Q: The target is a polymerase nucleotidyl transferase domain-containing protein from Rhodospirillales: MRATVPPDLLDSVVAFFQPQRVILFGSRARGDDGADSDVDLLVVVDDDTPAEKVTLQAGYESRRSYRKAVDVIPVRDSVFRKKRNIVGTLSFSAAHDGVVVYERS

The starting antibody Fv is: VH: QVQLQQSGPELVRPGASVKMSCKASGYTFTKSTIHWVKQRPGQALEWIGMIIPDDGRATLNQKFRGKATLNVDKSSNTAYMQLSSLTSEDSAVYYCARAGSGLDYWGQGTTLTVSS VL: DIQMTQSPASLSASVGETVTITCRASENIRYDLTWYQQKQGKSPQLLVYNADTLDEGVPSRFSGSGSGTQFSLKINSLQPEDFGGYFCQHDDLGRLTFGGGTKLEVK

Modelled complex:
């Protein structure tokens, strides 16, 4: 089964964060999800992104119009690079199980 | 001190199998991936694969599917690689390495010689 | 698969000289490029990660640069201990690709 992200959700997240990358991870990225599985997005943002935008509340705000269960988790680029090889972190899961669904050109 | 101690040199005949080990110490074994790398004399490094010690999942370079098998024993903090159906092309030094900000700690290498 | 092309394959230089080694990726890899040093008969050692960040303990005469598809390792004022092998490496979500290597020899 191919990993997909609803285009409206992705567009909203990208418009909100203007990120470097958005990575789909978790059960949907691994292909072991059902129709009701959560969408897990790691949003890699520039290091100079304001602190209020690097929060779980900002993640919720970026997808507020999307009515299904979704986790949108922003992370600074430097933090992603530091943690992507540490087993058990979200950055590790995204780096090793994830699918890049958006990348800034 | 992070240390990866590899098993000693192996001299084997073509067609045999060999299993080599990589014992980790000085860090939490389940918190980092272990990579295996091949280097023939005078040649470049070649990535074989990696294993996640926490759950035992391995990813192999397509070139080594059917050749290499990766395993871990969490109780002894040891990673293993088995190479099967050995040929002279398998004669090389084999390294294990821990992934951090790159492959930040390497074993001393295990020399494998496949000789008729 | 992403290919890493490293040049030159070998290089002769004298102590005190400055040298540059390059690594080219077949597609945009952003900053995901690592450099290793390997002295004759020894295991590789991490030198630079994320294209430009020196590992702890690496002398400041080493510097990495580049992004996208073109990367360089520069060694200013070569010291006797700097001669040996150098490899670049890309990390594609846990799958690693090495460059062909550069042998730096004393002239």
């Amino acid at each position: 089964m191919r990993a997909t992200v609803p285009p409206d959700l992705l567009d909203s997240v990208v418009a909100f964060f203007q990120p470097q990358r958005v990575i789909l991870f978790g059960s949907r990225a691994r292909g072991d999800d059902g129709a009701d599985s959560d969408v897990d997005l790691l949003v890699v943002v520039d290091d100079d992104t304001p602190a209020e935008k690097v929060t779980l509340q900002a993640g919720y705000e970026s997808r507020r119009s999307y009515r299904k269960a979704v986790d949108v988790i922003p992370v600074r680029d430097s933090v992603f690079r530091k943690k992507r090889n540490i087993v058990g972190t979200l950055s590790f899961s995204a780096a090793h199980d994830g699918v890049v669904v958006y990348e800034r050109s | 001190q992070v240390q990866l101690q590899q098993s000693g040199p192996e001299l084997v005949r073509p067609g045999a199998s060999v299993k080599m080990s990589c014992k980790a110490s000085g860090y939490t074994f389940t918190k980092s991936t272990i990579h295996w790398v091949k280097q023939r004399p005078g040649q470049a490094l070649e990535w074989i694969g990696m294993i996640i010690p926490d759950d035992g999942r391995a990813t192999l370079n397509q070139k080594f599917r059917g050749k290499a098998t990766l395993n871990v024993d969490k109780s002894s903090n040891t990673a293993y690689m088995q190479l099967s159906s050995l040929t002279s092309e398998d004669s090389a030094v084999y390294y294990c390495a821990r992934a951090g900000s790159g492959l930040d700690y390497w074993g001393q290498g295990t020399t494998l010689t496949v000789s008729s | 698969d992403i290919q890493m092309t490293q040049s030159p394959a070998s290089l002769s230089a004298s102590v005190g000289e400055t040298v540059t080694i390059t690594c080219r990726a077949s597609e945009n890899i952003r900053y995901d490029l690592t450099w290793y040093q390997q002295k004759q008969g020894k295991s590789p050692q991490l030198l630079v990660y994320n294209a430009d960040t020196l590992d702890e303990g690496v002398p400041s005469r080493f510097s990495g640069s580049g992004s996208g598809t073109q990367f360089s390792l520069k060694i200013n004022s070569l010291q006797p201990e700097d001669f040996g092998g150098y490899f670049c490496q890309h990390d594609d979500l846990g799958r690693l690709t090495f460059g062909g290597g550069t042998k730096l020899e004393v002239k």

All structures and binding changes here are computed predictions, not laboratory measurements.

Numbering each chain sequentially, with H: for heavy, L: for light and no prefix for the target, take L:asparagine 50 to histidine with L:aspartate 91 to asparagine. L:Asn50 in CDR-L2 rests against Arg81, and L:Asp91 in CDR-L3 grazes Asn85. Does the pair help or hurt?

A: It is predicted to hurt, leaving no reliable pose. Removing a negative charge near a basic stretch of the target may contribute, but neither mutation is isolated. The starting design remains the reference.

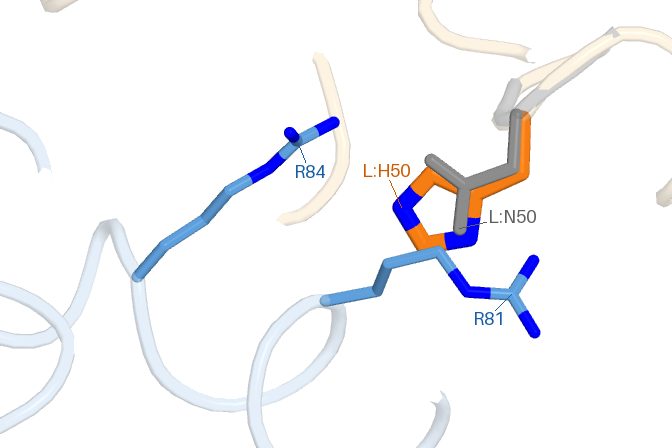
L:asparagine 50 to histidine, overlaid on the reference pose near Arg81 and Arg84, with the old side chain gray, the new one orange and target residues blue. Each close-up shows one of several predicted models, with close polar atoms joined by dashes; a bond that most other predictions lack is treated as absent in the text.

Q: L:Asp32 in CDR-L1 forms a salt bridge with Arg84. Does L:aspartate 32 to arginine gain or lose affinity?

A: It loses predicted affinity, and its placement becomes uncertain. Reversing the charge probably turns attraction to Arg84 into repulsion.

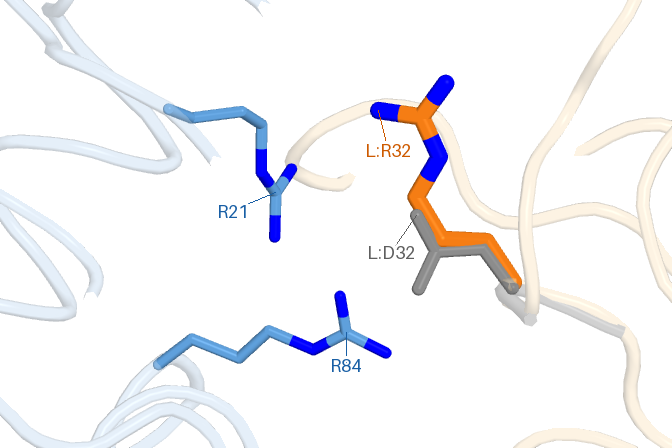
L:aspartate 32 to arginine, overlaid on the reference pose near Arg21 and Arg84.

Q: H:Lys31 in CDR-H1 shares a backbone hydrogen bond with Val87. Would H:lysine 31 to serine, with L:aspartate 32 to proline at the Arg84 bridge, improve on the reference?

A: No, it is a predicted setback, with no dependable pose. Serine could keep a backbone bond, whereas proline cannot form the salt bridge and may distort the loop. That makes proline the likelier cause, though this is an inference.

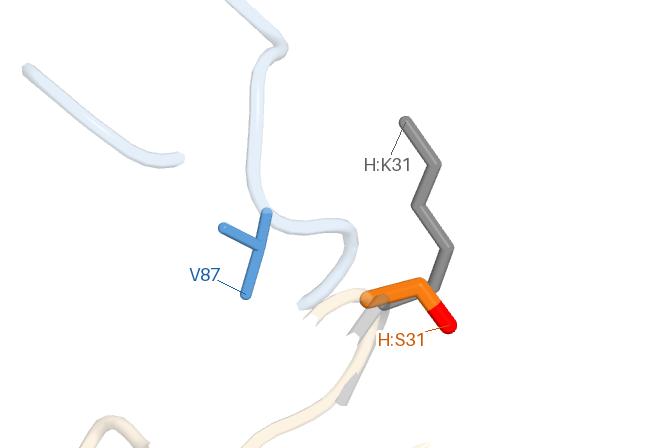
H:lysine 31 to serine beside Val87.

Q: H:Ile52 in CDR-H2 packs against Val87 and Phe92. Does H:isoleucine 52 to aspartate retain, exceed or fall short of the reference's binding?

A: It falls short in the prediction, and no convincing complex emerges. A charged group is probably costly to bury against two hydrophobic side chains.

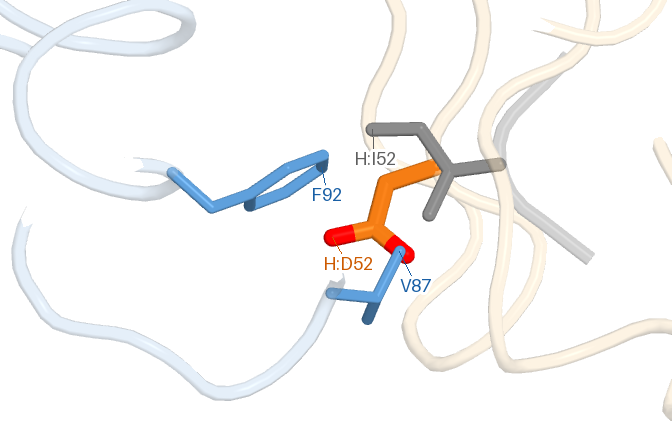
H:isoleucine 52 to aspartate beside Val87 and Phe92.

Q: H:Thr33 in CDR-H1 touches Phe92. Does H:threonine 33 to tryptophan help or hurt, combined with L:asparagine 50 to serine at the Arg81 contact?

A: The combination is expected to hurt and cannot be placed with confidence. Tryptophan may crowd Phe92, or serine may be too short to reach Arg81; the effects cannot be separated.

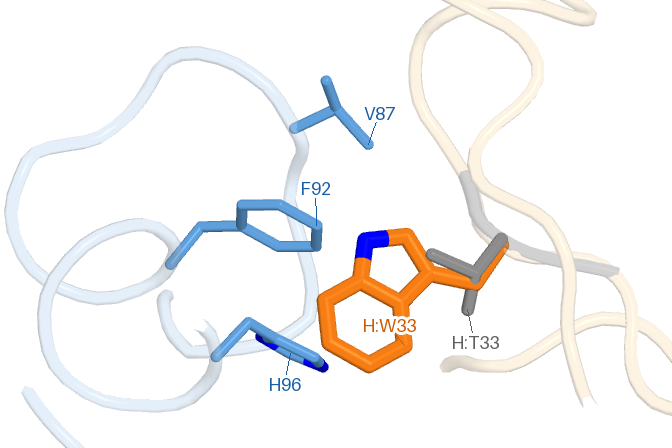
H:threonine 33 to tryptophan, overlaid on the reference pose near Val87, Phe92 and His96.

Q: H:Asp54 in CDR-H2 lies against Val87, the backbone partner of H:Lys31. Do H:lysine 31 to aspartate and H:aspartate 54 to leucine together gain or lose affinity?

A: Neither; predicted affinity is about the same, so the reference stays. Both Val87 contacts survive, and L:Arg30 now packs against Glu103. A backbone bond needs no particular side chain, which may explain the tolerance at H:31.

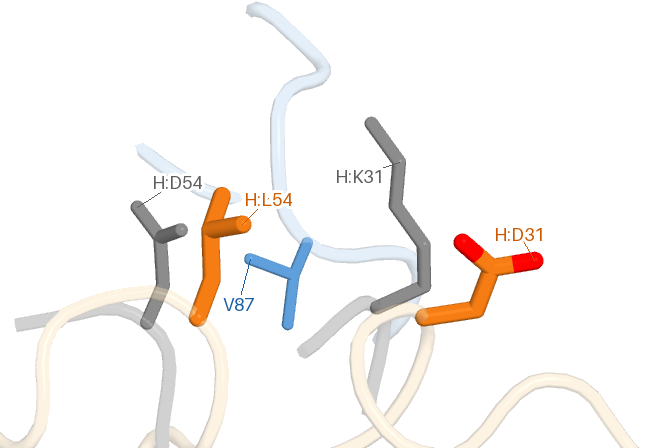
H:lysine 31 to aspartate and H:aspartate 54 to leucine around Val87.

Q: Would L:asparagine 50 to arginine alone, at the Arg81 contact, be an improvement?

A: No, the model gives a setback and an uncertain pose. A positive charge so near Arg81 and Arg84 is probably repelled.

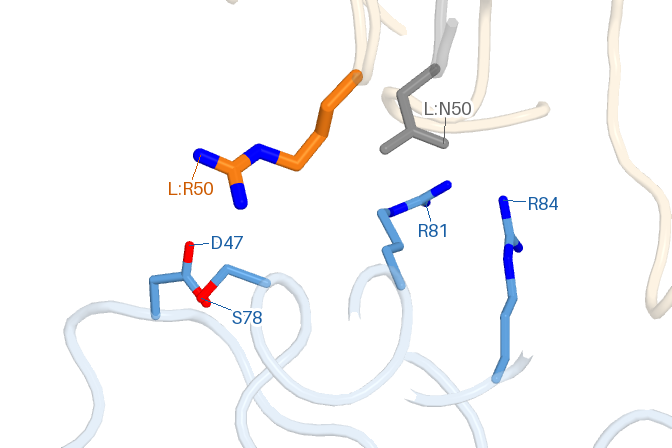
L:asparagine 50 to arginine near Ser78, Arg81 and Arg84.

Q: Does H:aspartate 54 to glutamate, against Val87, retain, exceed or fall short of the reference's binding?

A: It roughly retains predicted binding and is not carried forward. Glutamate still touches Val87, suggesting a permissive position. Elsewhere, H:Met50 packs against His96 and L:Asp91 forms a salt bridge with Arg84, without any clear benefit.

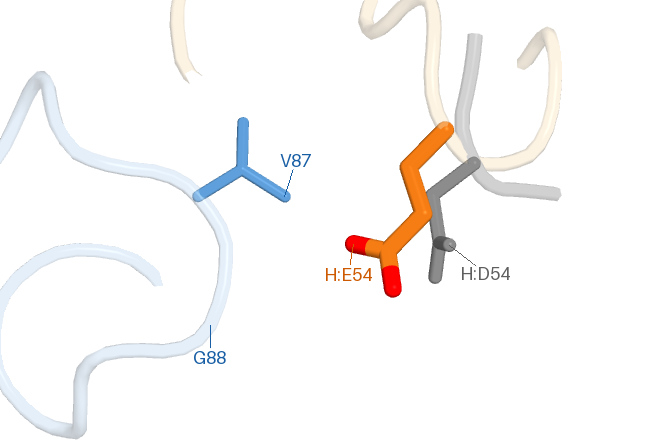
H:aspartate 54 to glutamate beside Val87 and Gly88.

Q: Does H:isoleucine 52 to leucine, at the contact with Val87 and Phe92, help or hurt?

A: It hurts in the prediction, with no trustworthy pose. Leucine is the same size and similarly hydrophobic but branches farther from the backbone, so shape probably matters here as well as chemistry.

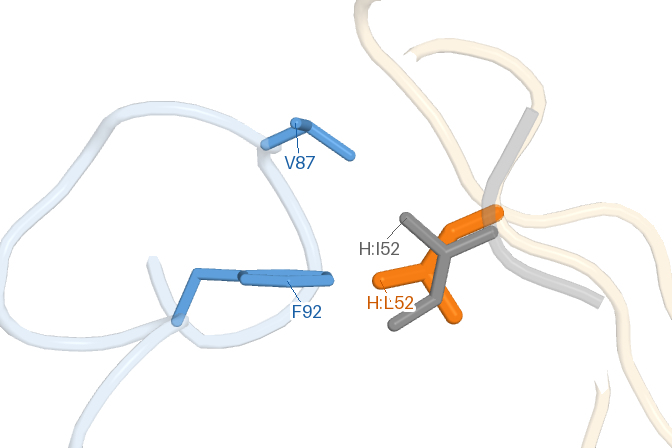
H:isoleucine 52 to leucine beside Val87 and Phe92.

Q: H:Met50 in CDR-H2 only brushes His96. Does H:methionine 50 to arginine gain or lose affinity?

A: Neither; computed affinity is essentially unchanged, and methionine stays. Arginine packs against His96 and hydrogen-bonds to its backbone, but the cost of pulling a charge out of water may offset that.

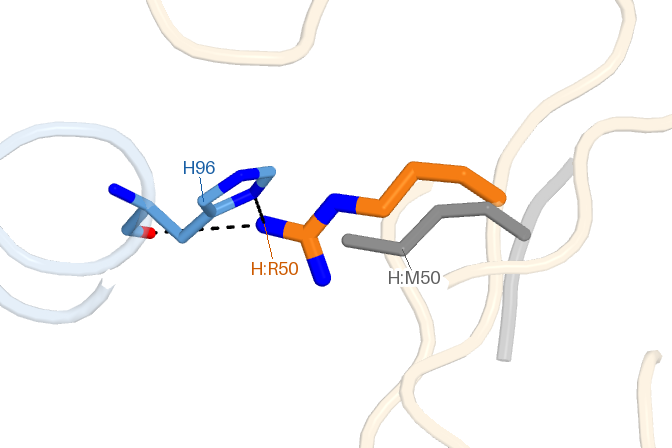
H:methionine 50 to arginine beside His96.

Q: Would L:asparagine 50 to tyrosine, facing Arg81, improve on the reference?

A: No, it is predicted to be a lateral change, and the reference stands. Tyrosine packs against Arg81 and Arg84 and hydrogen-bonds to the Arg81 backbone. Since this large neutral residue fits, arginine's trouble here was more likely charge than bulk.

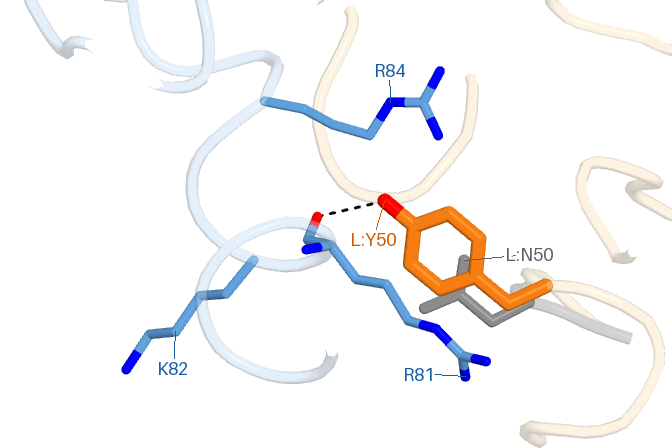
L:asparagine 50 to tyrosine near Arg81, Lys82 and Arg84.

Q: L:Tyr31 in CDR-L1 leans on Arg81. Does L:tyrosine 31 to asparagine retain, exceed or fall short of the reference's binding?

A: It exceeds it in the prediction and becomes the reference. Asparagine hydrogen-bonds to Arg81, which now packs against L:Asp32 instead of L:Asn50. L:Asp91 also settles against Arg84, and H:Met50 against His96. The smaller side chain may let the loops sit closer to the target's basic helix.

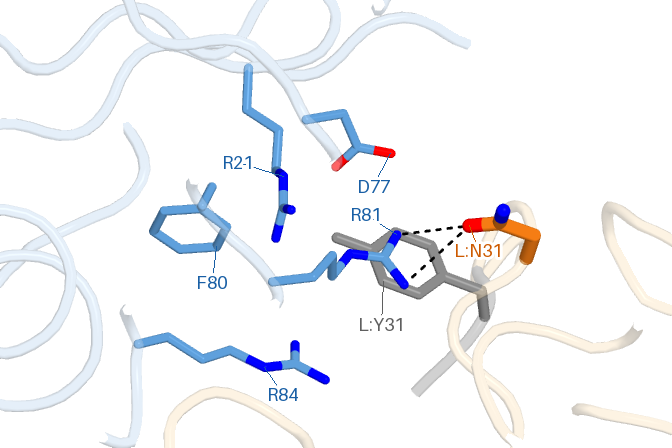
L:tyrosine 31 to asparagine near Asp77, Arg81 and Arg84.

Q: With L:Asp91 now resting against Arg84, does L:aspartate 91 to glutamate help or hurt?

A: It is predicted to help, and this design takes over as the reference. Glutamate keeps the packing and adds a salt bridge and a backbone hydrogen bond with Arg84, plus a hydrogen bond to Asn85. Neighboring L:Asp92 gains a salt bridge with Arg21. The extra methylene probably gives the acid the reach to engage Arg84 and Asn85 together.

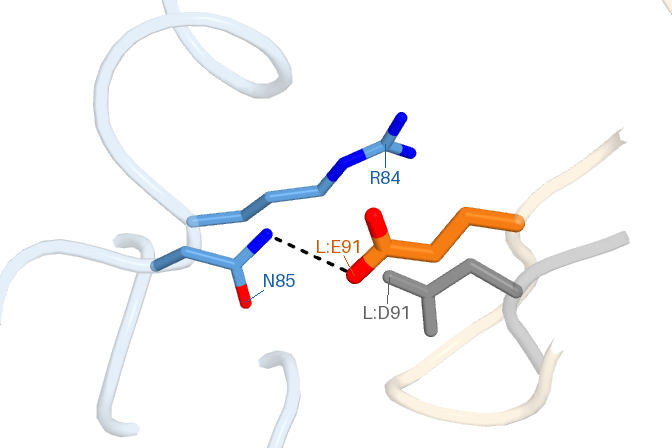
L:aspartate 91 to glutamate beside Arg84 and Asn85.

Q: H:Arg57 in CDR-H2 forms a salt bridge with Asp97, and L:Leu93 in CDR-L3 touches Ala95 and Val100. Do H:arginine 57 to asparagine and L:leucine 93 to isoleucine gain or lose affinity?

A: They lose a great deal of predicted affinity. Isoleucine keeps both contacts, while the shorter, neutral asparagine makes no lasting contact with the target. The lost salt bridge is the likelier cause, although neither mutation is tested alone.

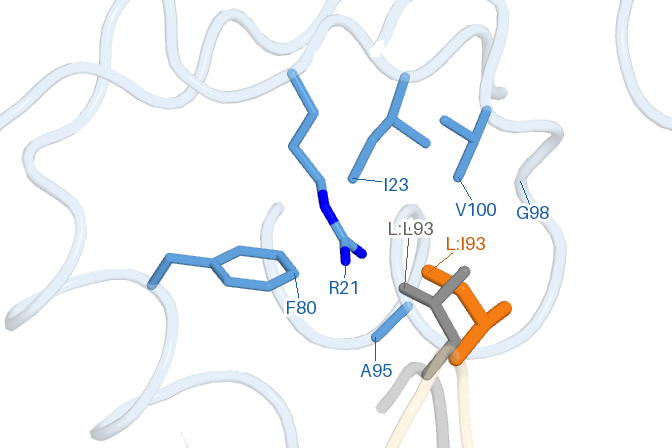
L:leucine 93 to isoleucine near Ile23, Ala95 and Val100.

Q: H:Ser101 in CDR-H3 has no stable target contact, and L:Arg30 in CDR-L1 now lies against Gln20. Would H:serine 101 to aspartate with L:arginine 30 to tyrosine be an improvement?

A: Yes, a predicted improvement, and both mutations enter the reference. Aspartate forms a salt bridge with Lys82, tyrosine keeps the Gln20 contact, and L:Asp32 gains a bridge to Arg81. Both make the binder less positive against a basic surface, so either or both could be responsible.

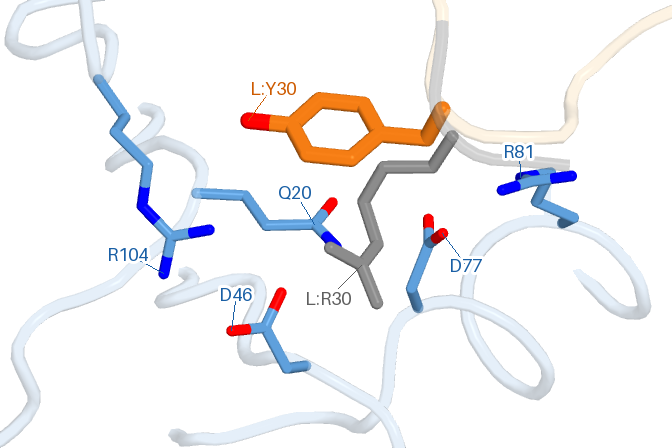
L:arginine 30 to tyrosine near Gln20, Asp46 and Arg104.

Q: L:Asp32 now packs against Arg81 and forms salt bridges with both Arg81 and Arg84. Does L:aspartate 32 to phenylalanine retain, exceed or fall short of the reference's binding?

A: It falls far short in the prediction, with no reliable pose. A bulky neutral ring cannot replace those bridges. Together with the arginine and proline designs, this suggests that the position needs its negative charge.

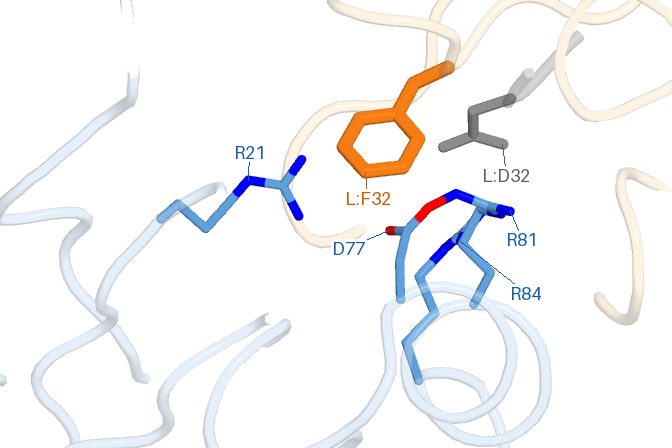
L:aspartate 32 to phenylalanine near Arg21, Arg81 and Arg84.

Q: L:Asn31 hydrogen-bonds to Arg81, including through the backbone, and L:Leu93 rests on Ala95. Do L:asparagine 31 to valine and L:leucine 93 to methionine help or hurt?

A: They are predicted to help, giving a new reference. Valine only grazes Arg81, and L:Asp32 loses its bridge to that residue, but methionine reaches Ile23, Ala95, Gly98 and Val100. Its flexible chain may fill this hydrophobic patch well enough to outweigh those losses, though neither mutation is isolated. The result also suggests that small size matters more than hydrogen bonding at L:31.

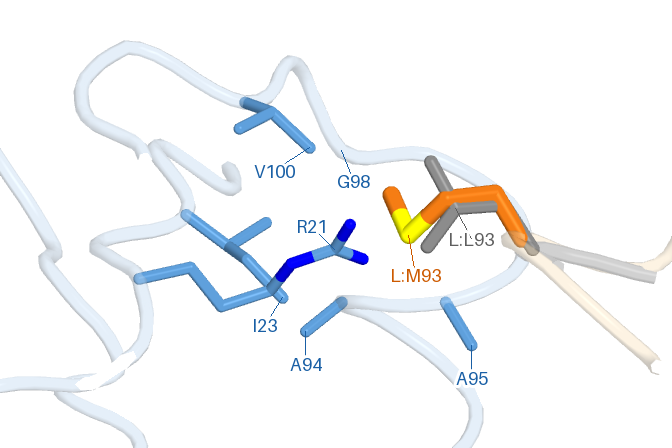
L:leucine 93 to methionine among Ile23, Ala95, Gly98 and Val100.

Q: Which design is best overall?

A: This latest reference, with a confidently modelled interface and far better predicted binding than the start. It carries H:Asp101, L:Tyr30, L:Val31, L:Glu91 and L:Met93: VH: QVQLQQSGPELVRPGASVKMSCKASGYTFTKSTIHWVKQRPGQALEWIGMIIPDDGRATLNQKFRGKATLNVDKSSNTAYMQLSSLTSEDSAVYYCARAGDGLDYWGQGTTLTVSS VL: DIQMTQSPASLSASVGETVTITCRASENIYVDLTWYQQKQGKSPQLLVYNADTLDEGVPSRFSGSGSGTQFSLKINSLQPEDFGGYFCQHEDMGRLTFGGGTKLEVK

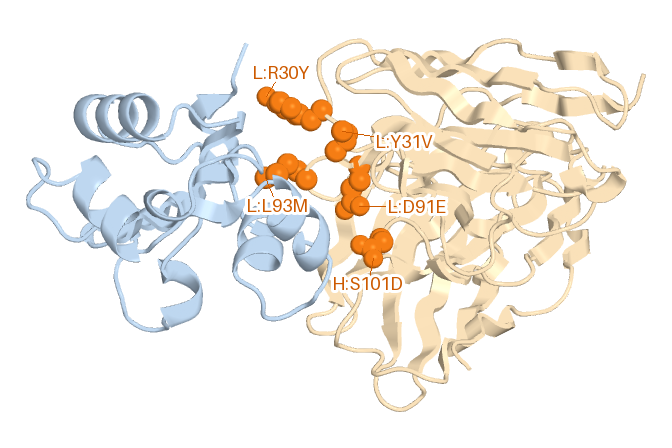
The whole final complex, with the target pale blue, the binder pale orange and side chains that differ from the start as orange spheres.

Q: What does this target want from a binder?

A: The predictions favor acids facing its basic residues: aspartate at L:32 and glutamate at L:91 for Arg84, aspartate at H:101 for Lys82, and aspartate at L:92 for Arg21. The target's Asp97 appears to want the opposite charge, supplied by H:Arg57.

They also favor well-fitted hydrophobic contacts, with isoleucine at H:52 against Phe92 and methionine at L:93 between Ile23, Ala95 and Val100. A small residue suits L:31. The backbone of H:31 holds Val87, while its side chain and those at H:50 and H:54 tolerate the changes tried, some only in combination.

The predictions argue against a positive charge at L:32 or L:50, removing the acid at L:32, and replacing H:Ile52, even with leucine. Losing H:Arg57 and adding bulk at H:33 also look risky, though both appear only in paired mutations.